The target was the Asp23/Gls24 family envelope stress response protein of Paenibacillus massiliensis.

Target sequence: MVIQNVLGHVTYSKVVVFKTVSRTVLATQGVTAISTKLIEGMAQKMTGQSSGGISLTSDETSLDIRVGIIVQYGSHVHEVGRELQRNVRETMESLTGLVIRAVHVDVEGIVIPRV

Starting antibody Fv, numbered sequentially along its heavy (HC) and light (LC) chains: VH: QVQLVQSGAEVKKPGSSVKVSCKASGGSFGSNLFGWVRQAPGQGLEWVGSVLAIVGIPNYARKFQGRVTITADKSSNIAYMELTSLRFEDTAVYYCARKLRGDYDDDGYELSYGKFVWGQGTTVTVSS VL: QSALTQPPSASGSPGQSVTISCTGTYNDIGKLKYVSWYQQHAGKVPKLMIFEDDKRPSGVPDRFSGSKSGNTASLTVSGLQAEDEADYYCSSYGDNFMYVVFGGGTKLTVL

The predicted pose of the binder on its target:
Amino acid sequence: MVIQNVLGHVTYSKVVVFKTVSRTVLATQGVTAISTKLIEGMAQKMTGQSSGGISLTSDETSLDIRVGIIVQYGSHVHEVGRELQRNVRETMESLTGLVIRAVHVDVEGIVIPRV
Amino acid sequence: QVQLVQSGAEVKKPGSSVKVSCKASGGSFGSNLFGWVRQAPGQGLEWVGSVLAIVGIPNYARKFQGRVTITADKSSNIAYMELTSLRFEDTAVYYCARKLRGDYDDDGYELSYGKFVWGQGTTVTVSS
Amino acid sequence: QSALTQPPSASGSPGQSVTISCTGTYNDIGKLKYVSWYQQHAGKVPKLMIFEDDKRPSGVPDRFSGSKSGNTASLTVSGLQAEDEADYYCSSYGDNFMYVVFGGGTKLTVL
Repeated sequence: MVIQNVLGHVTYSKVVVFKTVSRTVLATQGVTAISTKLIEGMAQKMTGQSSGGISLTSDETSLDIRVGIIVQYGSHVHEVGRELQRNVRETMESLTGLVIRAVHVDVEGIVIPRV
Repeated sequence: QVQLVQSGAEVKKPGSSVKVSCKASGGSFGSNLFGWVRQAPGQGLEWVGSVLAIVGIPNYARKFQGRVTITADKSSNIAYMELTSLRFEDTAVYYCARKLRGDYDDDGYELSYGKFVWGQGTTVTVSS
Repeated sequence: QSALTQPPSASGSPGQSVTISCTGTYNDIGKLKYVSWYQQHAGKVPKLMIFEDDKRPSGVPDRFSGSKSGNTASLTVSGLQAEDEADYYCSSYGDNFMYVVFGGGTKLTVL
């Protein structure tokens, strides 16, 4: 994705944006993995861009982010989703200065930790 | 509620390095963004740089690029600023700041961007 | 040097109103970036007085107000009191929210 402002153009590579979102998601407590099942199948047929279970859709001034996750057993799924949304929004707004219109989280599985 | 406590004053020789710490305590309302501001004697406020603690990504003011390293330890809630190749003009009070989280409505739209809470400052003196 | 321009000094008598300006570019102030104002007494840490152009943190008297028009932000101190004598700094964001820019500061003298 290329992000530009009115003066002093700032360009972010697609790889940097997706890698940063991925790192933020995986650093969120309760998230075990990013799932590619839903995003890879559906988002590639839409107008957005997708990579590694993350879909980005943008217009002139805003960005929508969609991610599929697998959560750790015993996590409160709603709270994990909300914290993930906050972390992704804060990170992407801080880096880009764009309005993050929505962060959609699809919980696609739960993994029981092994001994 | 959120409080920032910085490490004590430092006296350093030119050419050496200083590492200032900043411990956040008192709550979970802080964002992932820690920043550093300095103020030389009789001068104004100057942004040094920041770090997004959750991903370890820094942003440095051009003036300090190559001499500053800003990090955060997310498990301990401590941010660090290390400035190398110290010069006499690096004598200043160094403040850490942490952005508090903004507010969002039920649909996820941003109602506020939040504000910074500041530490007490750490005096760094560079003298021979 | 600062990307935001403030007058180096301002003054007023007790009870009067004083307005301190902060002028930048479209990217500094006009492009929906949020302005903050800090008060600093000598030897003290800066205190946040205004954030997001016109919001007051809890504990800041309502005689402090902020506004923004075009590329200029303003801090107005009404009902001026002796303790308002301090340095005042505006700030905004640069290209993103990881980079803050400050004005050069305004020394407010209460006569």

All structures and binding outcomes here were computed rather than measured.

## Round 1

HC G108Y with LC N27M+D95V was predicted to weaken binding greatly. In CDR-H3, the Gly108 backbone had hydrogen-bonded to target Arg89, while LC Asn27 lay against target Leu7 and LC Asp95 grazed the target. No reliable complex emerged. A tyrosine might have crowded the glycine's site, but the mutations could not be judged separately.

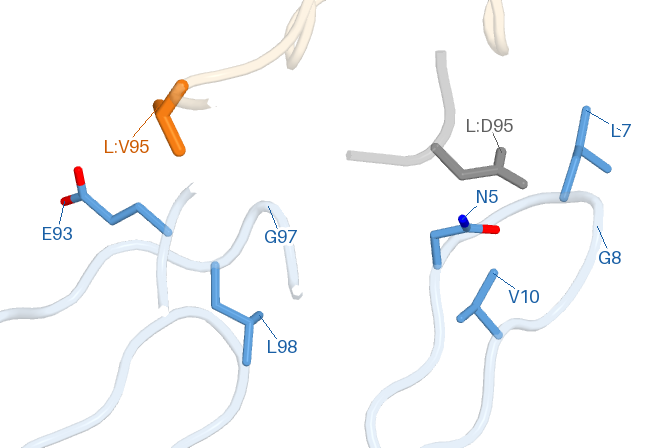
LC D95V overlaid on the earlier pose near target Asn5, Leu7 and Val10, with the old side chain gray, the new one orange and target residues blue. Dashes in these pictures mark polar contacts in a single prediction; the text follows the consensus of the predictions, so the two can differ.

## Round 2

Predicted affinity fell sharply with HC L33K and LC D95S, which gave no dependable pose. HC Leu33 had only brushed target Ser94, and LC Asp95 was similarly peripheral. Such faint contacts did not explain the loss, though the charge changes might have disturbed the loops.

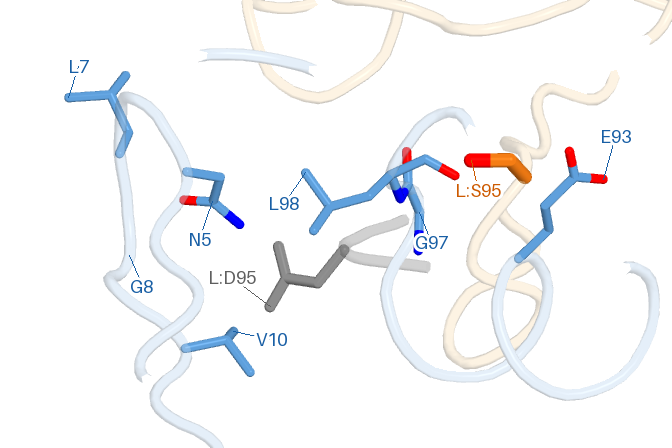
LC D95S overlaid on the earlier pose near target Asn5, Leu7 and Val10.

## Round 3

HC I54G with LC Y26F came out far behind in the prediction. Ile54 of CDR-H2 had rested on target Thr24, Ala27 and Asn87, whereas LC Tyr26 scarcely reached target Val6. The variant's placement was uncertain, but removing the isoleucine side chain, which had spanned helical segments, seemed the likelier cost.

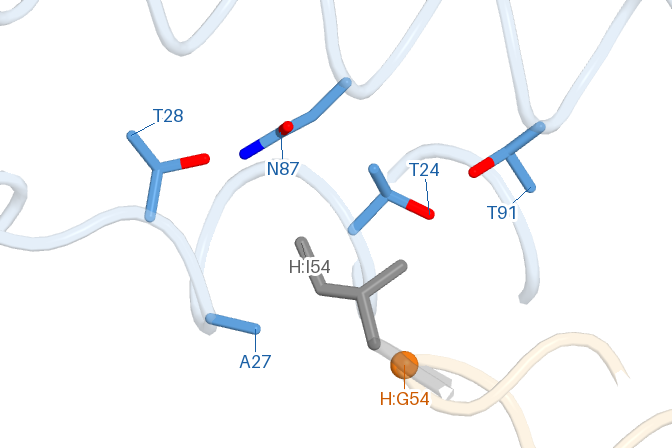
HC I54G near target Thr24, Ala27 and Asn87.

## Round 4

HC Y104W+L111T with LC D95E was predicted to bind more tightly. In CDR-H3, Tyr104 had packed on target Arg89; the tryptophan lay against target Arg82 and Arg86 instead, where its broad ring plausibly suited the long arginine side chains. HC Thr111 made no stable contact, and LC Glu95 kept its negative charge while skimming target Leu7.

Elsewhere, HC Tyr113 gained a hydrogen bond to target Glu93, and HC Lys74 one to the target Ala27 backbone. HC Glu110 also lost its unfavorable proximity to that glutamate. No mutation could be credited alone, and all were carried into the parent sequence.

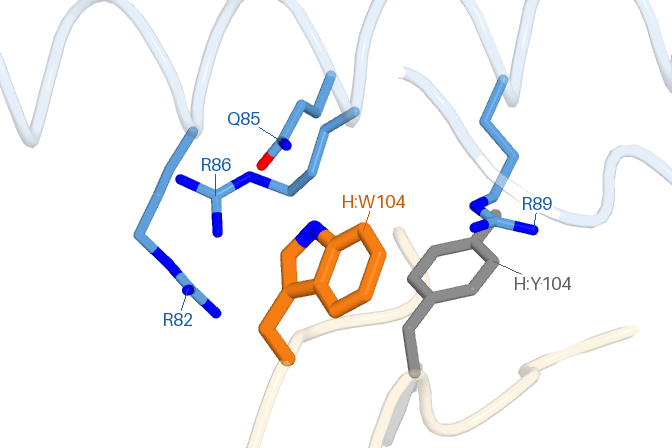
HC Y104W near target Arg82, Arg86 and Arg89, with the old binder overlaid on the new pose.

## Round 5

With HC G102L+D105P and LC K31Q, predicted affinity decreased. HC Leu102 only grazed the target's arginines, and HC Pro105 made no lasting contact. LC Gln31 lost the lysine's hydrogen bond to the target Val6 backbone. HC Trp104 traded target Arg82 for target Ile100, Arg101 and Ala102, while LC Phe97 lost its packing on target Glu93 and backbone bond to target Ser94. The new packing apparently did not compensate.

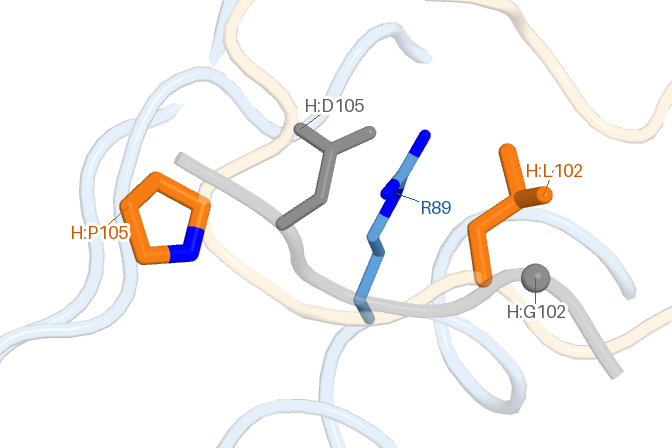
HC G102L+D105P near target Arg89.

## Round 6

HC I54Y with LC F97L was predicted to bind much more weakly, and no trustworthy pose was found. HC Ile54 had contacted target Ala27 and Asn87. Phe97 of CDR-L3 had covered target Glu93, Ser94 and Gly97, making a backbone hydrogen bond with the serine. Tyrosine may have fitted the compact isoleucine site poorly, and leucine offered no flat ring to lay across the helix end.

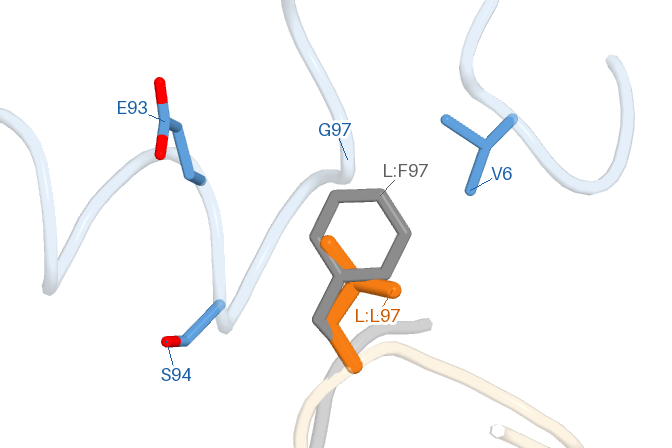
LC F97L near target Glu93, Ser94 and Gly97.

## Round 7

HC F29S with LC D54N came out ahead in the prediction. Neither position contacted the target consistently, before or after. Nearby in CDR-H1, Asn32 regained a hydrogen bond to target Asn87 seen in the starting design, suggesting an indirect effect on the loop. Both mutations joined the parent sequence.

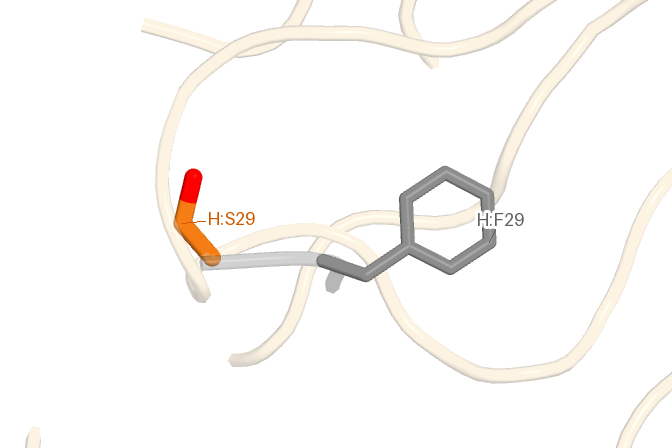
HC F29S with the old binder overlaid on the new pose and no target residue close enough to draw.

## Round 8

A large decrease in predicted affinity followed HC S31R+R101N+W104Q+Y109S. HC Arg101 had formed salt bridges with target Glu83 and Glu90 and a hydrogen bond with target Asn87; the short, neutral asparagine hardly reached the surface. The other replacements lost their contacts, including the aromatic packing on target Arg82, Arg86 and Arg89. The pose shifted, and HC Asn32 lost its hydrogen bonds. Removing charge pairing and rings together probably undermined the hold on this helix.

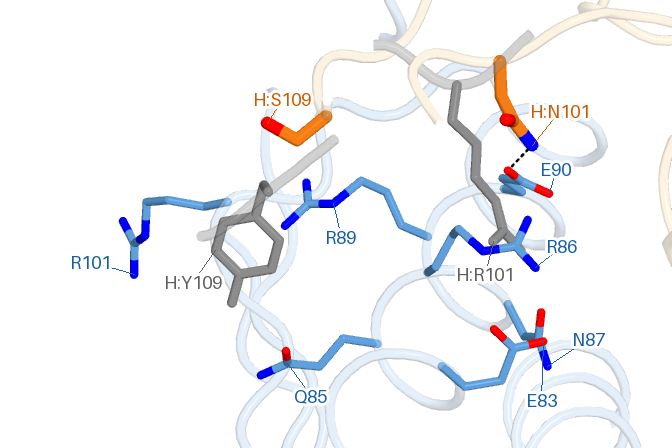
HC R101N+Y109S near target Glu83, Arg86, Arg89 and Glu90.

## Round 9

HC W104P with LC K33Y+F97D+M98W fell far behind in the prediction, leaving no credible pose. The mutations removed the HC Trp104 and LC Phe97 rings and enlarged LC Met98, which had packed on target Ser94. LC Lys33 had made no regular contact. Besides the lost packing, an aspartate near target Glu93 could have been repelled.

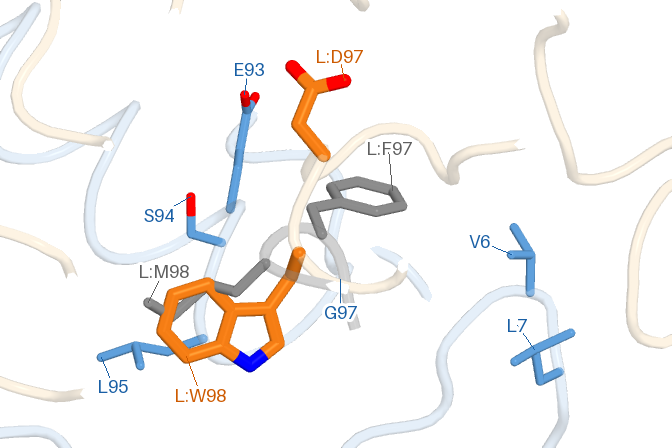
LC F97D+M98W near target Glu93, Ser94 and Leu95.

## Round 10

HC N32F+L33I with LC F97I was predicted to weaken binding severely, and the complex could not be placed reliably. HC Asn32 had hydrogen-bonded to target Asn87 and Glu90, which a phenylalanine side chain could not do. LC Phe97 again lost its ring, while HC Leu33 had been marginal. Either major change could have been responsible.

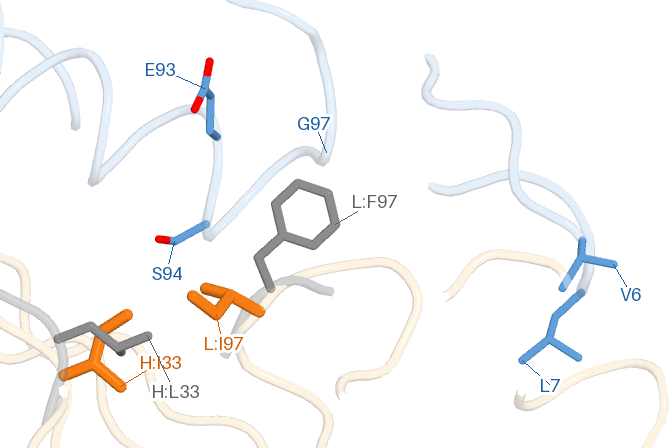
LC F97I and HC L33I near target Glu93, Ser94 and Gly97.

## Round 11

Predicted affinity dropped steeply with HC R101Y+E110Y. HC Tyr101 made only glancing contact, without the salt bridges to target Glu83 and Glu90. HC Tyr110 still packed on target Arg86 but lacked the salt bridge the glutamate had made there in the parent sequence. The pose moved, suggesting that rings could not replace complementary charges here.

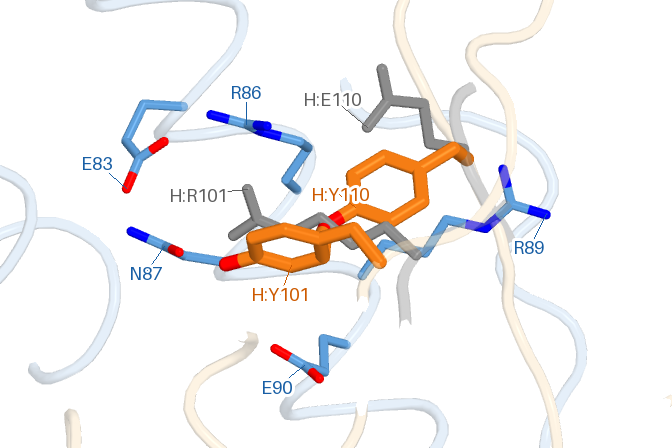
HC R101Y+E110Y near target Glu83, Arg86 and Glu90.

## Round 12

HC W104Y with LC F97P was predicted to bind more weakly. The pose shifted, and the restored tyrosine returned to target Arg89, while HC Tyr109 lost its contact there. LC Pro97 touched only target Ser94 and, lacking an amide hydrogen, could not donate a backbone hydrogen bond. Both changes plausibly contributed.

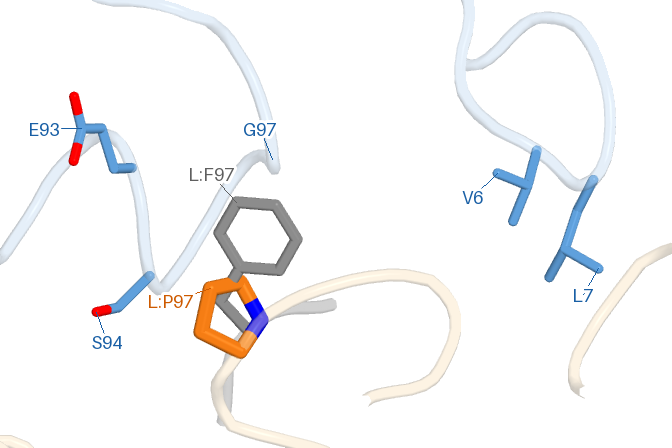
LC F97P near target Glu93, Ser94 and Gly97.

## Round 13

HC G56D+S112I with LC Y93F+Y99I was predicted to strengthen binding. None of these positions held a steady target contact in either form. However, LC Asn96 recovered its packing on target Leu95 and its hydrogen bond to that residue's backbone, and also reached target Thr96. LC Phe97 lost contact with target Glu93. The mutations may have reseated CDR-L3, and all entered the parent sequence.

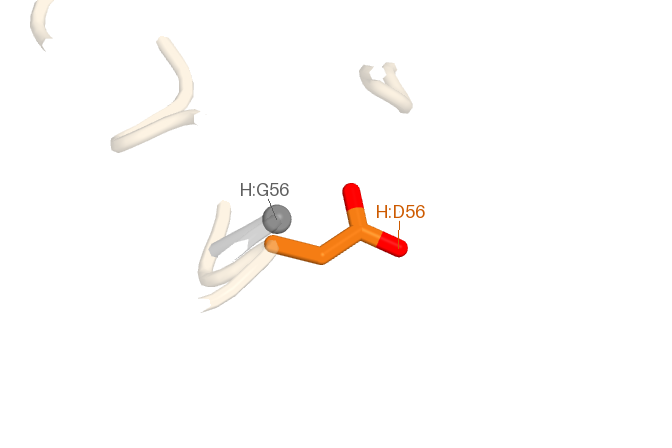
HC G56D, with no target residue near enough to draw.

## Round 14

HC L52K+I57V+T111K with LC E95I came out well behind in the prediction, by a large margin and without a reliable pose. HC Leu52 had packed on target Thr91, Ser94 and Leu95, with HC Ile57 sharing that leucine. Burying lysine in this patch was probably costly. HC Thr111 had by then hydrogen-bonded to target Glu93, and peripheral LC Glu95 gave up its charge, so other causes remained possible.

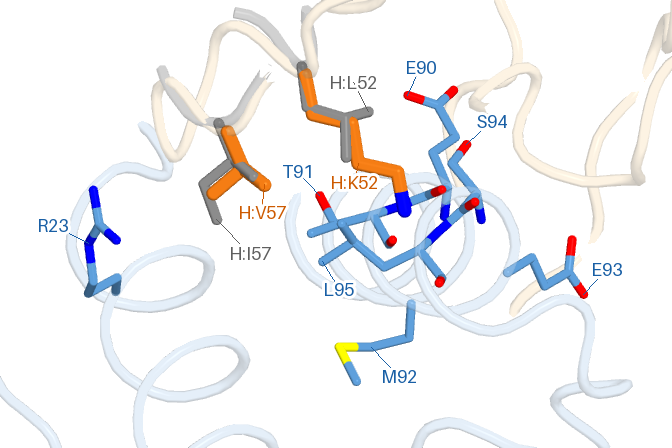
HC L52K+I57V overlaid on the earlier pose near target Thr91, Ser94 and Leu95.

## Round 15

HC N32D+Y109E lowered predicted affinity. HC Asp32 lost the hydrogen bonds to target Asn87 and Glu90 and placed a like charge beside that glutamate. HC Glu109 made no stable contact where tyrosine had packed on target Arg86 and Arg89, and HC Thr111 lost its bond to target Glu93. Nearby arginines were apparently not enough to make an acid useful.

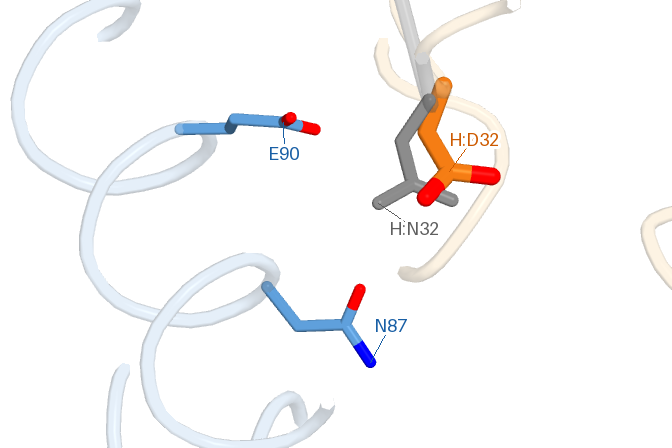
HC N32D near target Asn87 and Glu90.

## What the predictions favored

The round 13 design ranked best, with a confidently modelled interface and far stronger predicted binding than the start. It carried HC F29S+G56D+Y104W+L111T+S112I and LC D54N+Y93F+D95E+Y99I.

Final sequence: VH: QVQLVQSGAEVKKPGSSVKVSCKASGGSSGSNLFGWVRQAPGQGLEWVGSVLAIVDIPNYARKFQGRVTITADKSSNIAYMELTSLRFEDTAVYYCARKLRGDWDDDGYETIYGKFVWGQGTTVTVSS VL: QSALTQPPSASGSPGQSVTISCTGTYNDIGKLKYVSWYQQHAGKVPKLMIFEDNKRPSGVPDRFSGSKSGNTASLTVSGLQAEDEADYYCSSFGENFMIVVFGGGTKLTVL

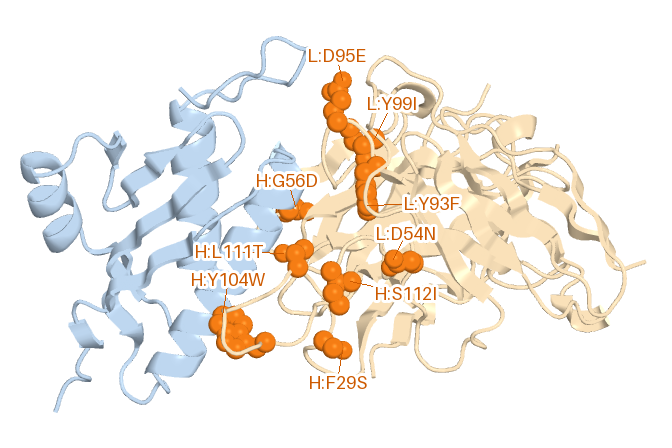
The final complex, with the target pale blue, the binder pale orange and side chains differing from the start as orange spheres.

Along the target helix bearing Glu83, Asn87 and Glu90, the predictions favored arginine at HC 101 and a neutral amide at HC 32. The target's arginines suited aromatic packing, with HC Trp104 finally on target Arg82 and Gln85, and HC Tyr109 on target Arg86 and Arg89. The hydroxyl-bearing HC Thr111 and Tyr113 bonded to target Glu93.

Aliphatic side chains at HC 52, 54, 55 and 57 covered the surface from target Arg23 and Thr24 to Leu95. LC Asn96, Phe97 and Met98 held the helix end around target Ser94 and Leu95 through packing and backbone hydrogen bonds. Every improved design also kept an acid at LC 95, although its contacts did not explain why.

The predictions disfavored variants that put charge into the aliphatic patch, set an acid beside target Glu90, markedly resized HC Ile54, or replaced HC Arg101 or LC Phe97. Because mutations always came in groups, these preferences remained inferences. The predicted gains preserved this core and came largely with changes around it.